The target is an archaeal HTH ArsR-type domain-containing protein, possibly just one domain of it.

Target sequence: MLGLDLYNVDEQKKFLKELDMLECLTQKRIEIIRAIASSQPKSIRALSRLLERNIKNVFEDLLLLERNNFISFHEEGKNRQPIIRVRKIVFYFNNKGGEHGGQG

Starting nanobody, numbered sequentially along the chain: QVQLVESGGALVQPGGSLRLSCAASGFTISSSLIRWYRQAPGKEREWVAGMLGDEDLTSYEDSVKGRFTISRDDARNTVYLQMNSLKPEDTAVYYCNVPEEDKYWGQGTQVTVSS

Predicted complex (target, then binder):
């Protein structure tokens, strides 16, 4: 279950105001999200091979994404498959950037 | 019904060791992501360690790396947090948690590191 309803404006503003979420979405973590969405790897090990990254570092990134409700893990036999838990990410930059969500 | 019960907290001297337990019922820990958090007085709850048992993956917050070790006992359906070289900064209530039950936080177990 997605723990945050991103379509609720008041809850979205409160969530975004805490802003630790922006630090969560580094380039490497966005690459993880993109890889999960496009390739649907069946395990963390498969994801790490796809990204050509060390599996412990990928796991650390997945843990942070999961704590912030961007992903969850689905049981797949002995493996855990990372699953996207959000449908839409909206970034509001209130100062120098001027562009919504960088990634549209 | 999913339950996680923390235990093992105590008063210890700096440099001491302590093992915390997180007993699970209603689900099998070997296939779950288990996380340890802690909350010091006046501070926000912070992540300490995580373990995904199926793939034997573990991760630790930087300040506890090398001192804390997460492990599990599948027969007892229990996760442990071994804490060595304890410092006063480790004083907190410690909680274990699984993603499926993020809305439930137990009472935790108090760890106090003091002379």
């Amino acid at each position: 279950m997605l723990g945050l309803d991103l379509y609720n404006v008041d809850e979205q503003k409160k969530f975004l105001k805490e802003l630790d979420m922006l630090e969560c979405l580094t380039q490497k973590r966005i690459e993880i999200i993109r890889a999960i969405a496009s390739s649907q790897p069946k395990s963390i090990r498969a994801l790490s091979r796809l990204l050509e990254r060390n599996i412990k570092n990928v796991f650390e990134d997945l843990l942070l994404l999961e704590r912030n409700n961007f992903i969850s893990f689905h049981e797949e036999g002995k493996n855990r498959q990372p699953i996207i838990r959000v449908r839409k990410i909206v970034f509001y930059f209130n100062n120098k950037g001027g562009e919504h969500g960088g990634q549209g | 019904q999913v339950q996680l019960v923390e235990s093992g907290g105590a008063l210890v001297q700096p440099g001491g060791s302590l093992r915390l337990s997180c007993a699970a019922s209603g689900f099998t820990i070997s296939s779950s992501l288990i996380r340890w958090y802690r909350q010091a007085p006046g501070k926000e709850r912070e992540w300490v360690a995580g373990m995904l048992g199926d793939e034997d993956l573990t991760s630790y917050e930087d300040s506890v790396k090398g001192r804390f070790t997460i492990s599990r006992d599948d027969a007892r359906n229990t996760v442990y947090l071994q804490m060595n070289s304890l410092k006063p900064e480790d004083t907190a209530v410690y909680y274990c948690n699984v993603p499926e039950e993020d809305k439930y936080w137990g009472q935790g177990t108090q760890v106090t590191v003091s002379s």

Nothing here is measured in the lab: every structure and every outcome is a computed prediction.

## Mutant 1: T58F

Given T58F, the mutant is expected to fall short of the starting design, our first running best, in binding the target. The binder's Thr58, in CDR2, only grazes the target's Lys56 and Phe59. With phenylalanine the complex cannot be modelled reliably, so I can only guess that a ring is too bulky here.

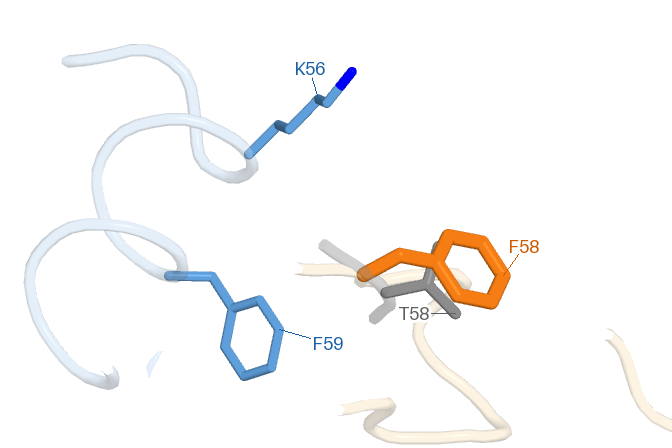
T58F beside the target's Lys56 and Phe59, with the old side chain gray, the new one orange and target residues blue. Here and below, any dashes link polar atoms that lie close in one sampled model; the text goes by what most predictions agree on, which may be fewer bonds.

## Mutant 2: L52F

Should L52F be made, recognition of the target is predicted to deteriorate. Leu52, also in CDR2, rests against the target's Phe59. Two aromatic rings can pack well together, but this mutant finds no convincing pose. Perhaps the space suits a flexible leucine better than a rigid ring.

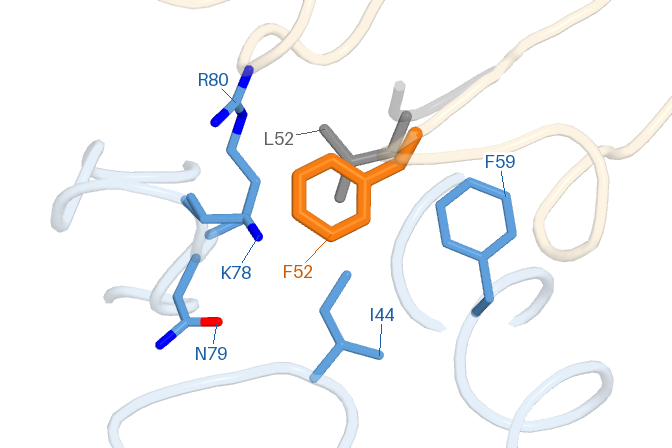
L52F with the target's Ile44, Phe59, Lys78, Asn79 and Arg80.

## Mutant 3: G50K

With G50K, the binder appears in the model to bind less tightly. Gly50 of CDR2 just brushes the target's Phe59 and Leu63, and the lysine version has no dependable placement. A long, charged side chain is probably hard to accommodate against two hydrophobic residues.

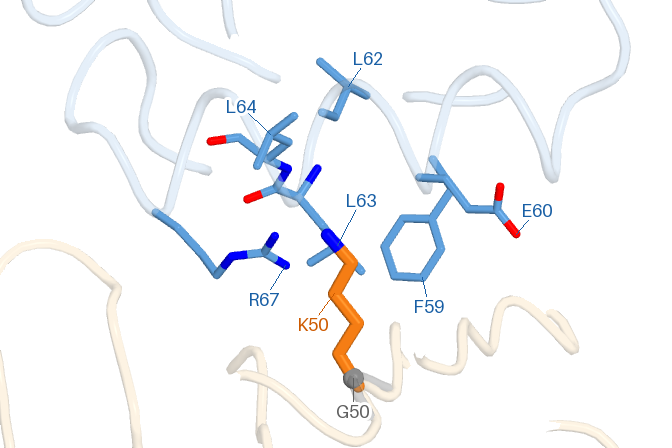
G50K laid onto the earlier design's pose, with the target's Phe59, Glu60, Leu62, Leu63, Leu64 and Arg67.

## Mutant 4: L33F

It would seem that L33F leaves predicted affinity lower. Leu33 of CDR1 sits on a hydrophobic patch formed by the target's Phe59, Leu63 and Phe73. Phenylalanine is hydrophobic too, yet the pose becomes uncertain, which suggests that size and shape matter here.

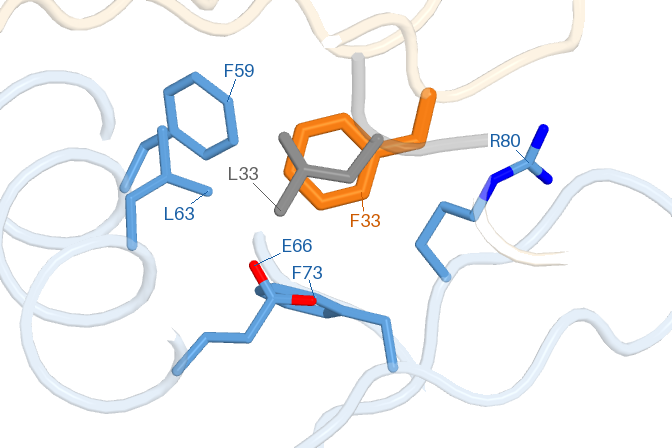
L33F among the target's Phe59, Leu63, Glu66, Phe73 and Arg80.

## Mutant 5: S59N

The S59N mutant shows poorer predicted binding. The binder's Ser59, in CDR2, lies against the target's Phe59. Asparagine yields no trustworthy complex, possibly because its larger amide does not fit so near the ring.

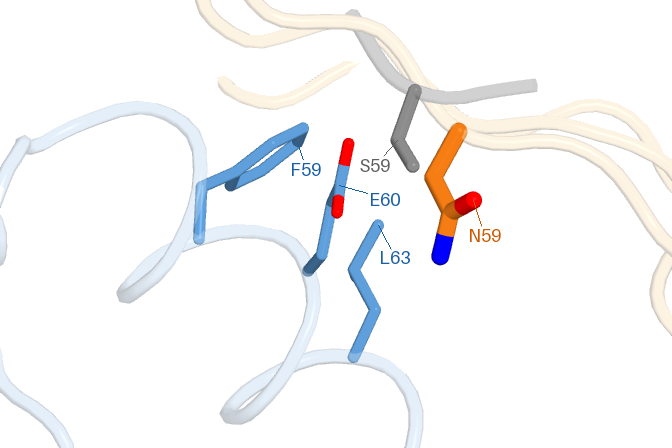
S59N near the target's Phe59, Glu60 and Leu63.

## Mutant 6: L33I

Given L33I, the mutant is expected to surpass the running best in binding the target. Like leucine, isoleucine in this CDR1 position contacts the target's Phe59 and Phe73, but it trades Leu63 for Arg80. The two side chains are the same size, so I read the gain as one of shape, with earlier branching fitting the patch better. The swap is carried forward.

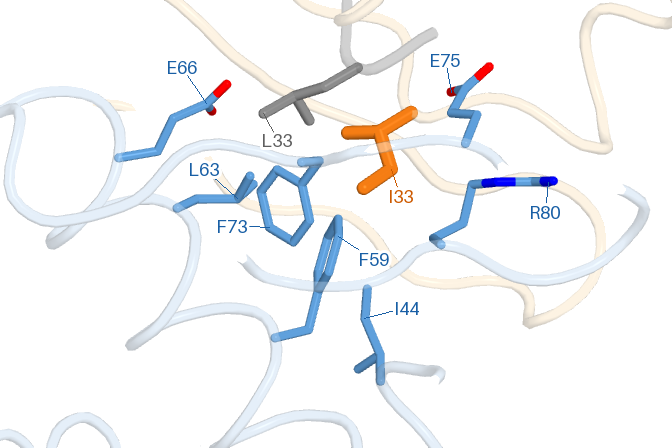
L33I among the target's Ile44, Phe59, Leu63, Glu66, Phe73, Glu75 and Arg80.

## Mutant 7: S32G

Should S32G be made, computed recognition of the target deteriorates sharply. Ser32 of CDR1 forms a hydrogen bond with the target's Glu75, and with glycine there is no credible pose. Losing the hydroxyl is the likely cause, though a floppier loop could contribute.

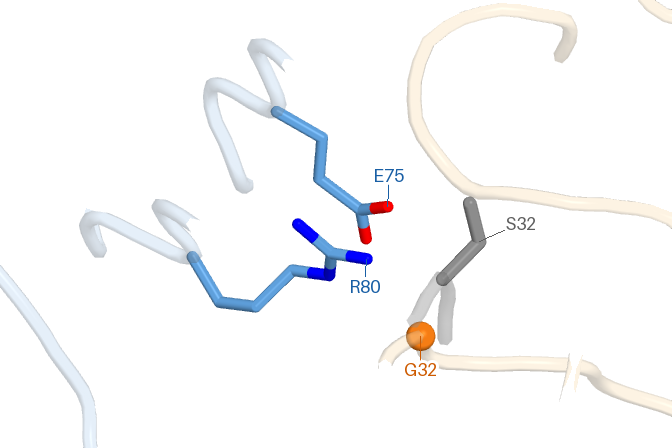
S32G beside the target's Glu75 and Arg80.

## Mutant 8: T58S

With T58S, the binder is modelled as binding about as tightly as the running best. Thr58 makes only glancing contact with the target's Phe59, while serine shows a backbone hydrogen bond to the target's Lys56. That bond brings no evident gain, and threonine's methyl seems dispensable. Threonine stays.

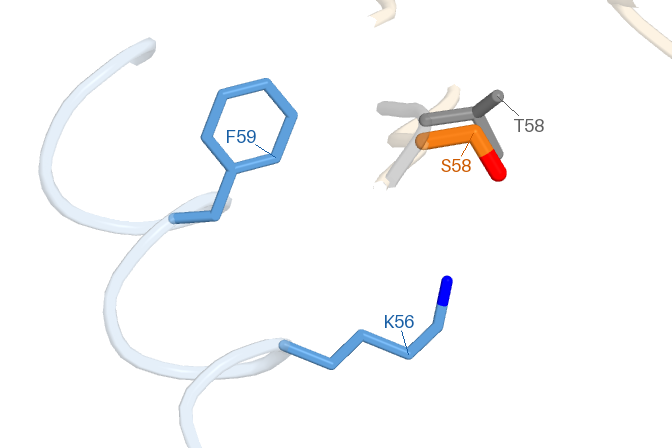
T58S next to the target's Lys56 and Phe59.

## Mutant 9: L57F

It would seem that L57F leaves predicted affinity far lower. Leu57 of CDR2 nestles against the target's Ile55, Lys56 and Phe59, all helical residues. The phenylalanine mutant cannot be placed with confidence, and I suspect a flat ring matches this surface poorly.

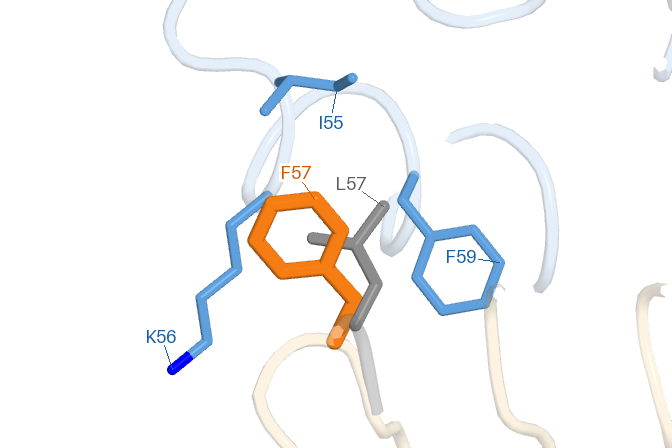
L57F against the target's Ile55, Lys56 and Phe59.

## Mutant 10: P99V

The P99V mutant shows essentially unchanged predicted binding. Pro99 of CDR3 leans on the target's Glu75, whereas valine makes no lasting contact. The binder's Glu100 also stops sitting close to that same target glutamate. Lost packing and relieved repulsion may cancel, or both may be minor. Proline is retained.

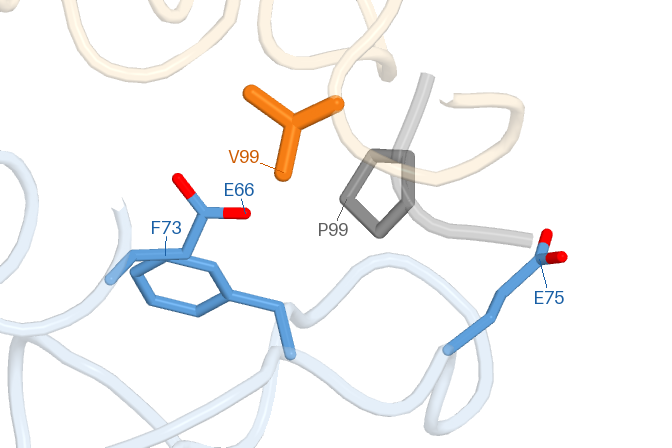
P99V near the target's Glu66, Phe73 and Glu75.

## Mutant 11: S59R

Given S59R, the mutant is expected to fall well short of the running best in binding. The binder's Ser59 now touches both Phe59 and Glu60 of the target. Arginine could in principle pair with that glutamate, but no reliable complex emerges. As with asparagine, lack of room is a plausible reason.

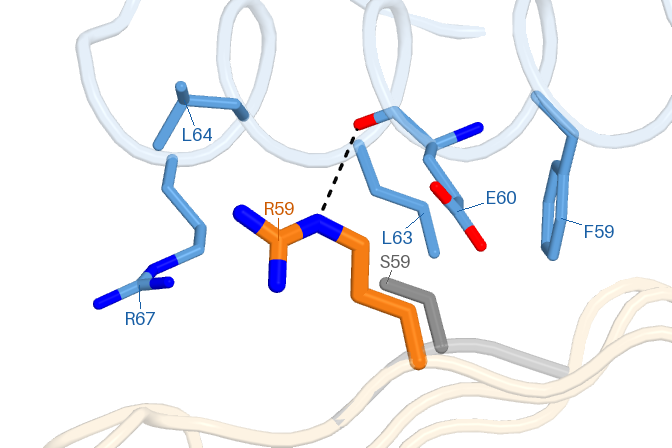
S59R with the target's Phe59, Glu60, Leu63, Leu64 and Arg67.

## Mutant 12: T58W

Should T58W be made, recognition of the target is predicted to worsen. Where threonine skims the target's Phe59, tryptophan lies against the target's Lys56. The new contact does not account for the decline, but this is the second aromatic side chain to fare poorly at this CDR2 position.

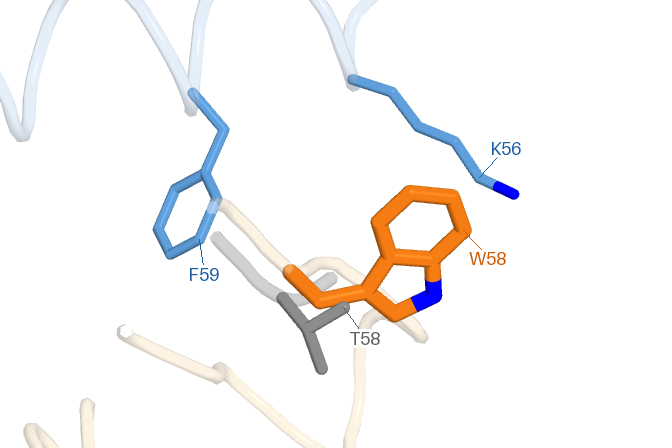
T58W alongside the target's Lys56 and Phe59.

## Mutant 13: S32E

With S32E, the modelled binder appears to hold the target less tightly. Serine's hydrogen bond to the target's Glu75 gives way to a salt bridge with the target's Arg80. Meanwhile the binder's Ile33 comes off the target's Phe59, and its Glu100 is no longer near Glu75. The favorable electrostatics apparently cannot repay the lost bond and packing. Like glycine, glutamate lacks serine's hydrogen-donating hydroxyl.

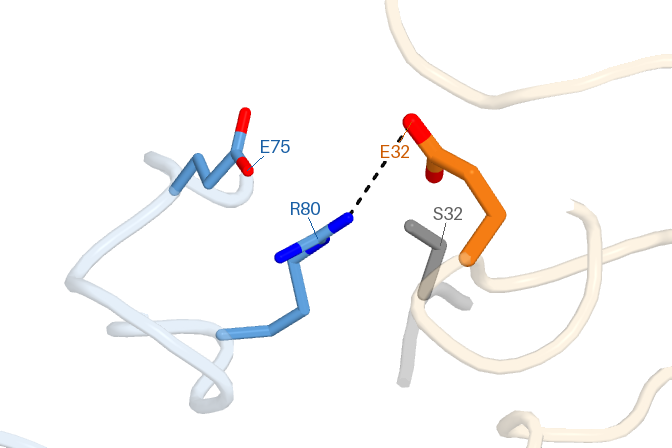
S32E with the target's Glu75 and Arg80.

## Mutant 14: T58G

It would seem that T58G leaves computed affinity lower. Threonine's faint contact with the target's Phe59 is replaced by a backbone hydrogen bond to Lys56. The binder's Leu52 and Glu55 also gain packing on the target's Ile44 and Ile55, respectively. These contacts do not explain the loss. Since serine is tolerated and both rings are not, CDR2 may need a small side chain here to hold its shape.

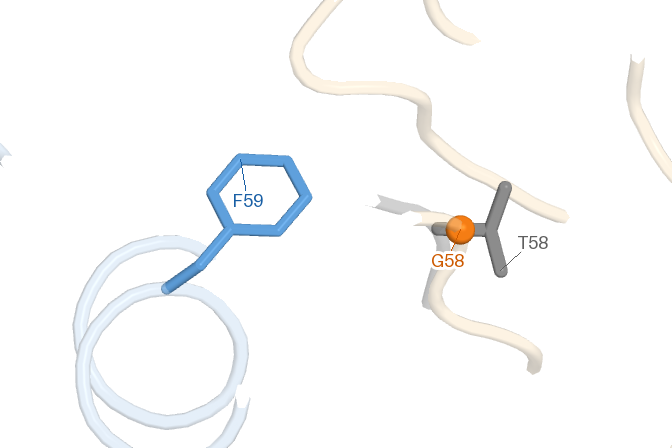
T58G beside the target's Phe59.

## Mutant 15: S59N

The S59N mutant, this time on the Ile33 background, shows much poorer predicted binding. Serine fits against the target's Phe59 and Glu60, and asparagine again leaves the pose unresolved. The repeat strengthens my impression that this spot is cramped.

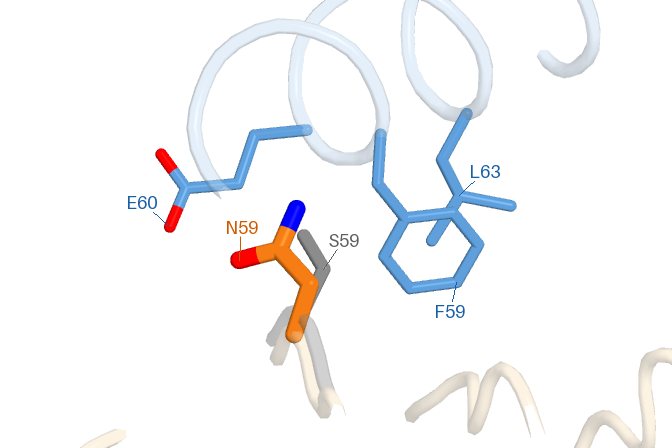
S59N with the target's Phe59, Glu60 and Leu63.

## Mutant 16: S31W

Given S31W, the mutant is expected to outdo the running best in binding the target. Ser31 of CDR1 offers only a backbone hydrogen bond to the target's Arg80. Tryptophan keeps it and adds packing on Gly77 and Lys78 in a target loop, where an exposed backbone and lysine's long stem can plausibly support a broad ring.

Elsewhere, the binder's Asp54 gains a salt bridge with the target's Arg80, and its Thr58 a backbone hydrogen bond to Lys56. Its Glu100 exchanges an unfavorable approach to the target's Glu75 for a hydrogen bond to His74. The benefit may therefore extend beyond the ring itself. Trp31 joins Ile33 in the running best.

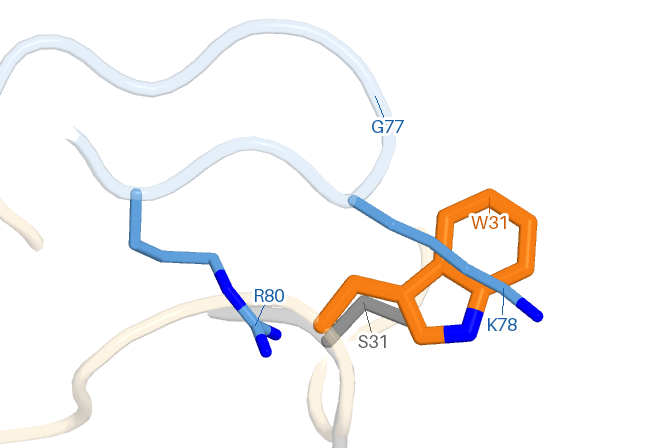
S31W by the target's Gly77, Lys78 and Arg80.

## Mutant 17: E100K

Should E100K be made, recognition of the target is predicted to improve. Glu100 of CDR3 has its hydrogen bond to the target's His74, while lysine has no persistent partner, so direct contacts do not explain the gain. My guess is that a positive charge is more comfortable than a negative one in the vicinity of the target's Glu75. This swap is kept too.

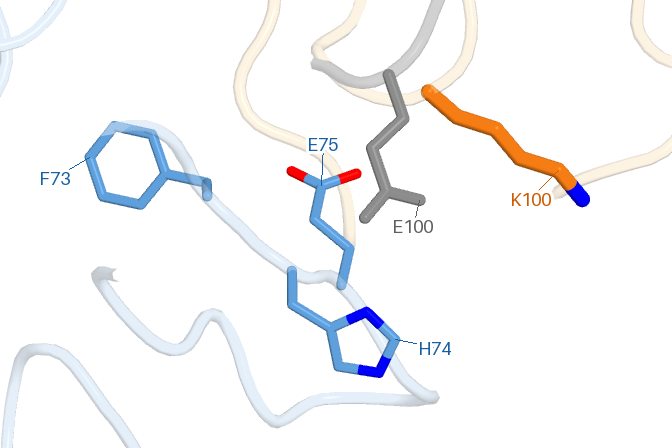
E100K near the target's Phe73, His74 and Glu75.

## Mutant 18: L57F

With L57F on the current background, the binder appears in the prediction to bind far less tightly. Phenylalanine touches the same target residues as leucine: Ile55, Lys56 and Phe59. However, the binder's framework Trp47 loses contact with the target's Leu63, and its Glu55 loses a salt bridge with the target's Arg80. The larger ring probably nudges the binder out of position at its neighbors' expense.

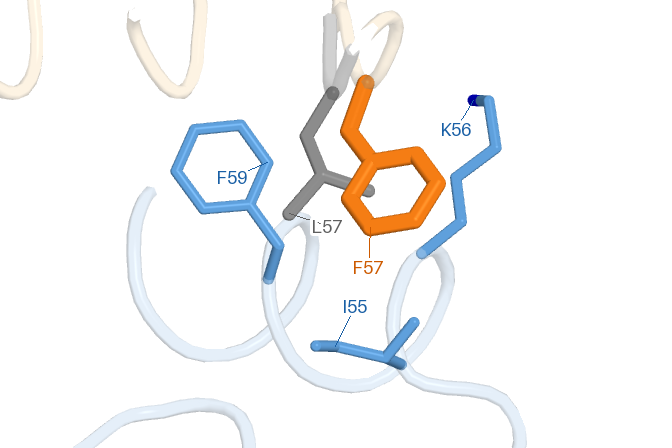
L57F with the target's Ile55, Lys56 and Phe59.

## Mutant 19: S59T

It would seem that S59T leaves predicted affinity lower. The binder's Ser59 here contacts only the target's Glu60; threonine also reaches the target's Phe59, and the binder's Leu52 picks up Ile44. Yet the binder again loses Trp47's packing on the target's Leu63 and Glu55's salt bridge with Arg80. Even one extra methyl seems too much, in keeping with asparagine and arginine.

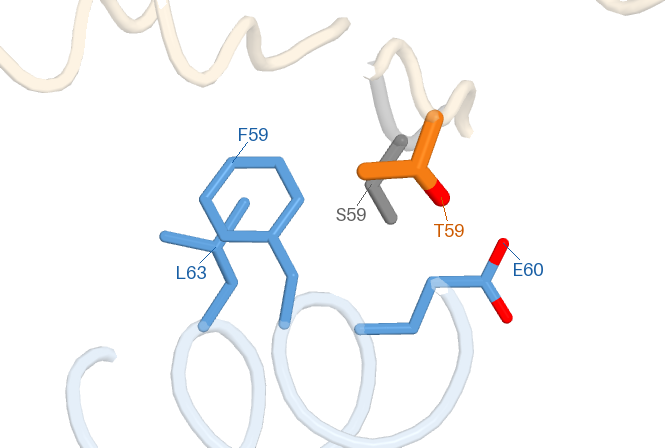
S59T against the target's Phe59, Glu60 and Leu63.

## The final design

The best design overall carries S31W, L33I and E100K. Its interface is modelled with confidence, and it is predicted to bind far better than the starting nanobody.

Final sequence: QVQLVESGGALVQPGGSLRLSCAASGFTISWSIIRWYRQAPGKEREWVAGMLGDEDLTSYEDSVKGRFTISRDDARNTVYLQMNSLKPEDTAVYYCNVPKEDKYWGQGTQVTVSS

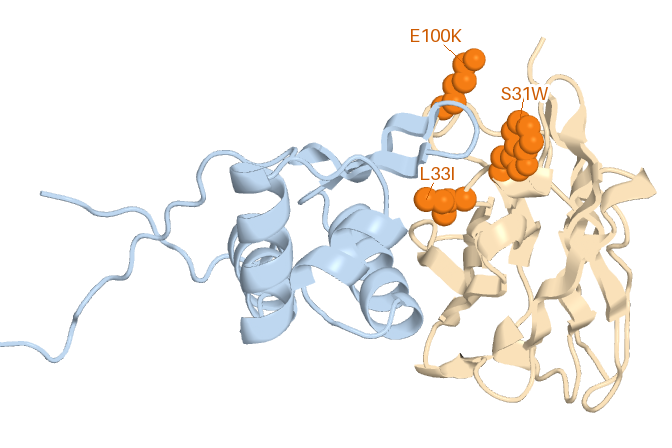
The whole final complex, target pale blue and binder pale orange, with side chains that differ from the start as orange spheres.

## What this target wants

The predictions favor medium-sized aliphatic side chains around the target's Phe59. The binder's Ile33 covers that ring and Phe73, Leu52 meets Phe59 and Arg80, and Leu57 lies on Ile55, Lys56 and Phe59. Phenylalanine is best avoided at all three binder positions. The one added ring that helps is Trp31, against the target's Gly77 and Lys78, while the framework's Trp47 rests on the target's Leu63 and Arg67.

Polar contacts complete the modelled interface. The target's Glu75 takes hydrogen bonds from the binder's Ser32 and the backbone of Ile33, and serine is preferred over glycine or glutamate at position 32. The target's Arg80 pairs with the binder's Asp54 and Glu55, the latter also reaching Arg45, and the target's Glu66 pairs with the binder's Arg35. These charged binder residues are never swapped, so their individual worth is untested. In CDR3, the predictions favor lysine over glutamate at 100 and accept proline or valine at 99.

Finally, they favor keeping the flanks of CDR2 small: glycine rather than lysine at 50, threonine or serine at 58, and nothing larger than serine at 59. Extra bulk there is consistently predicted to weaken binding, even when it makes a new contact.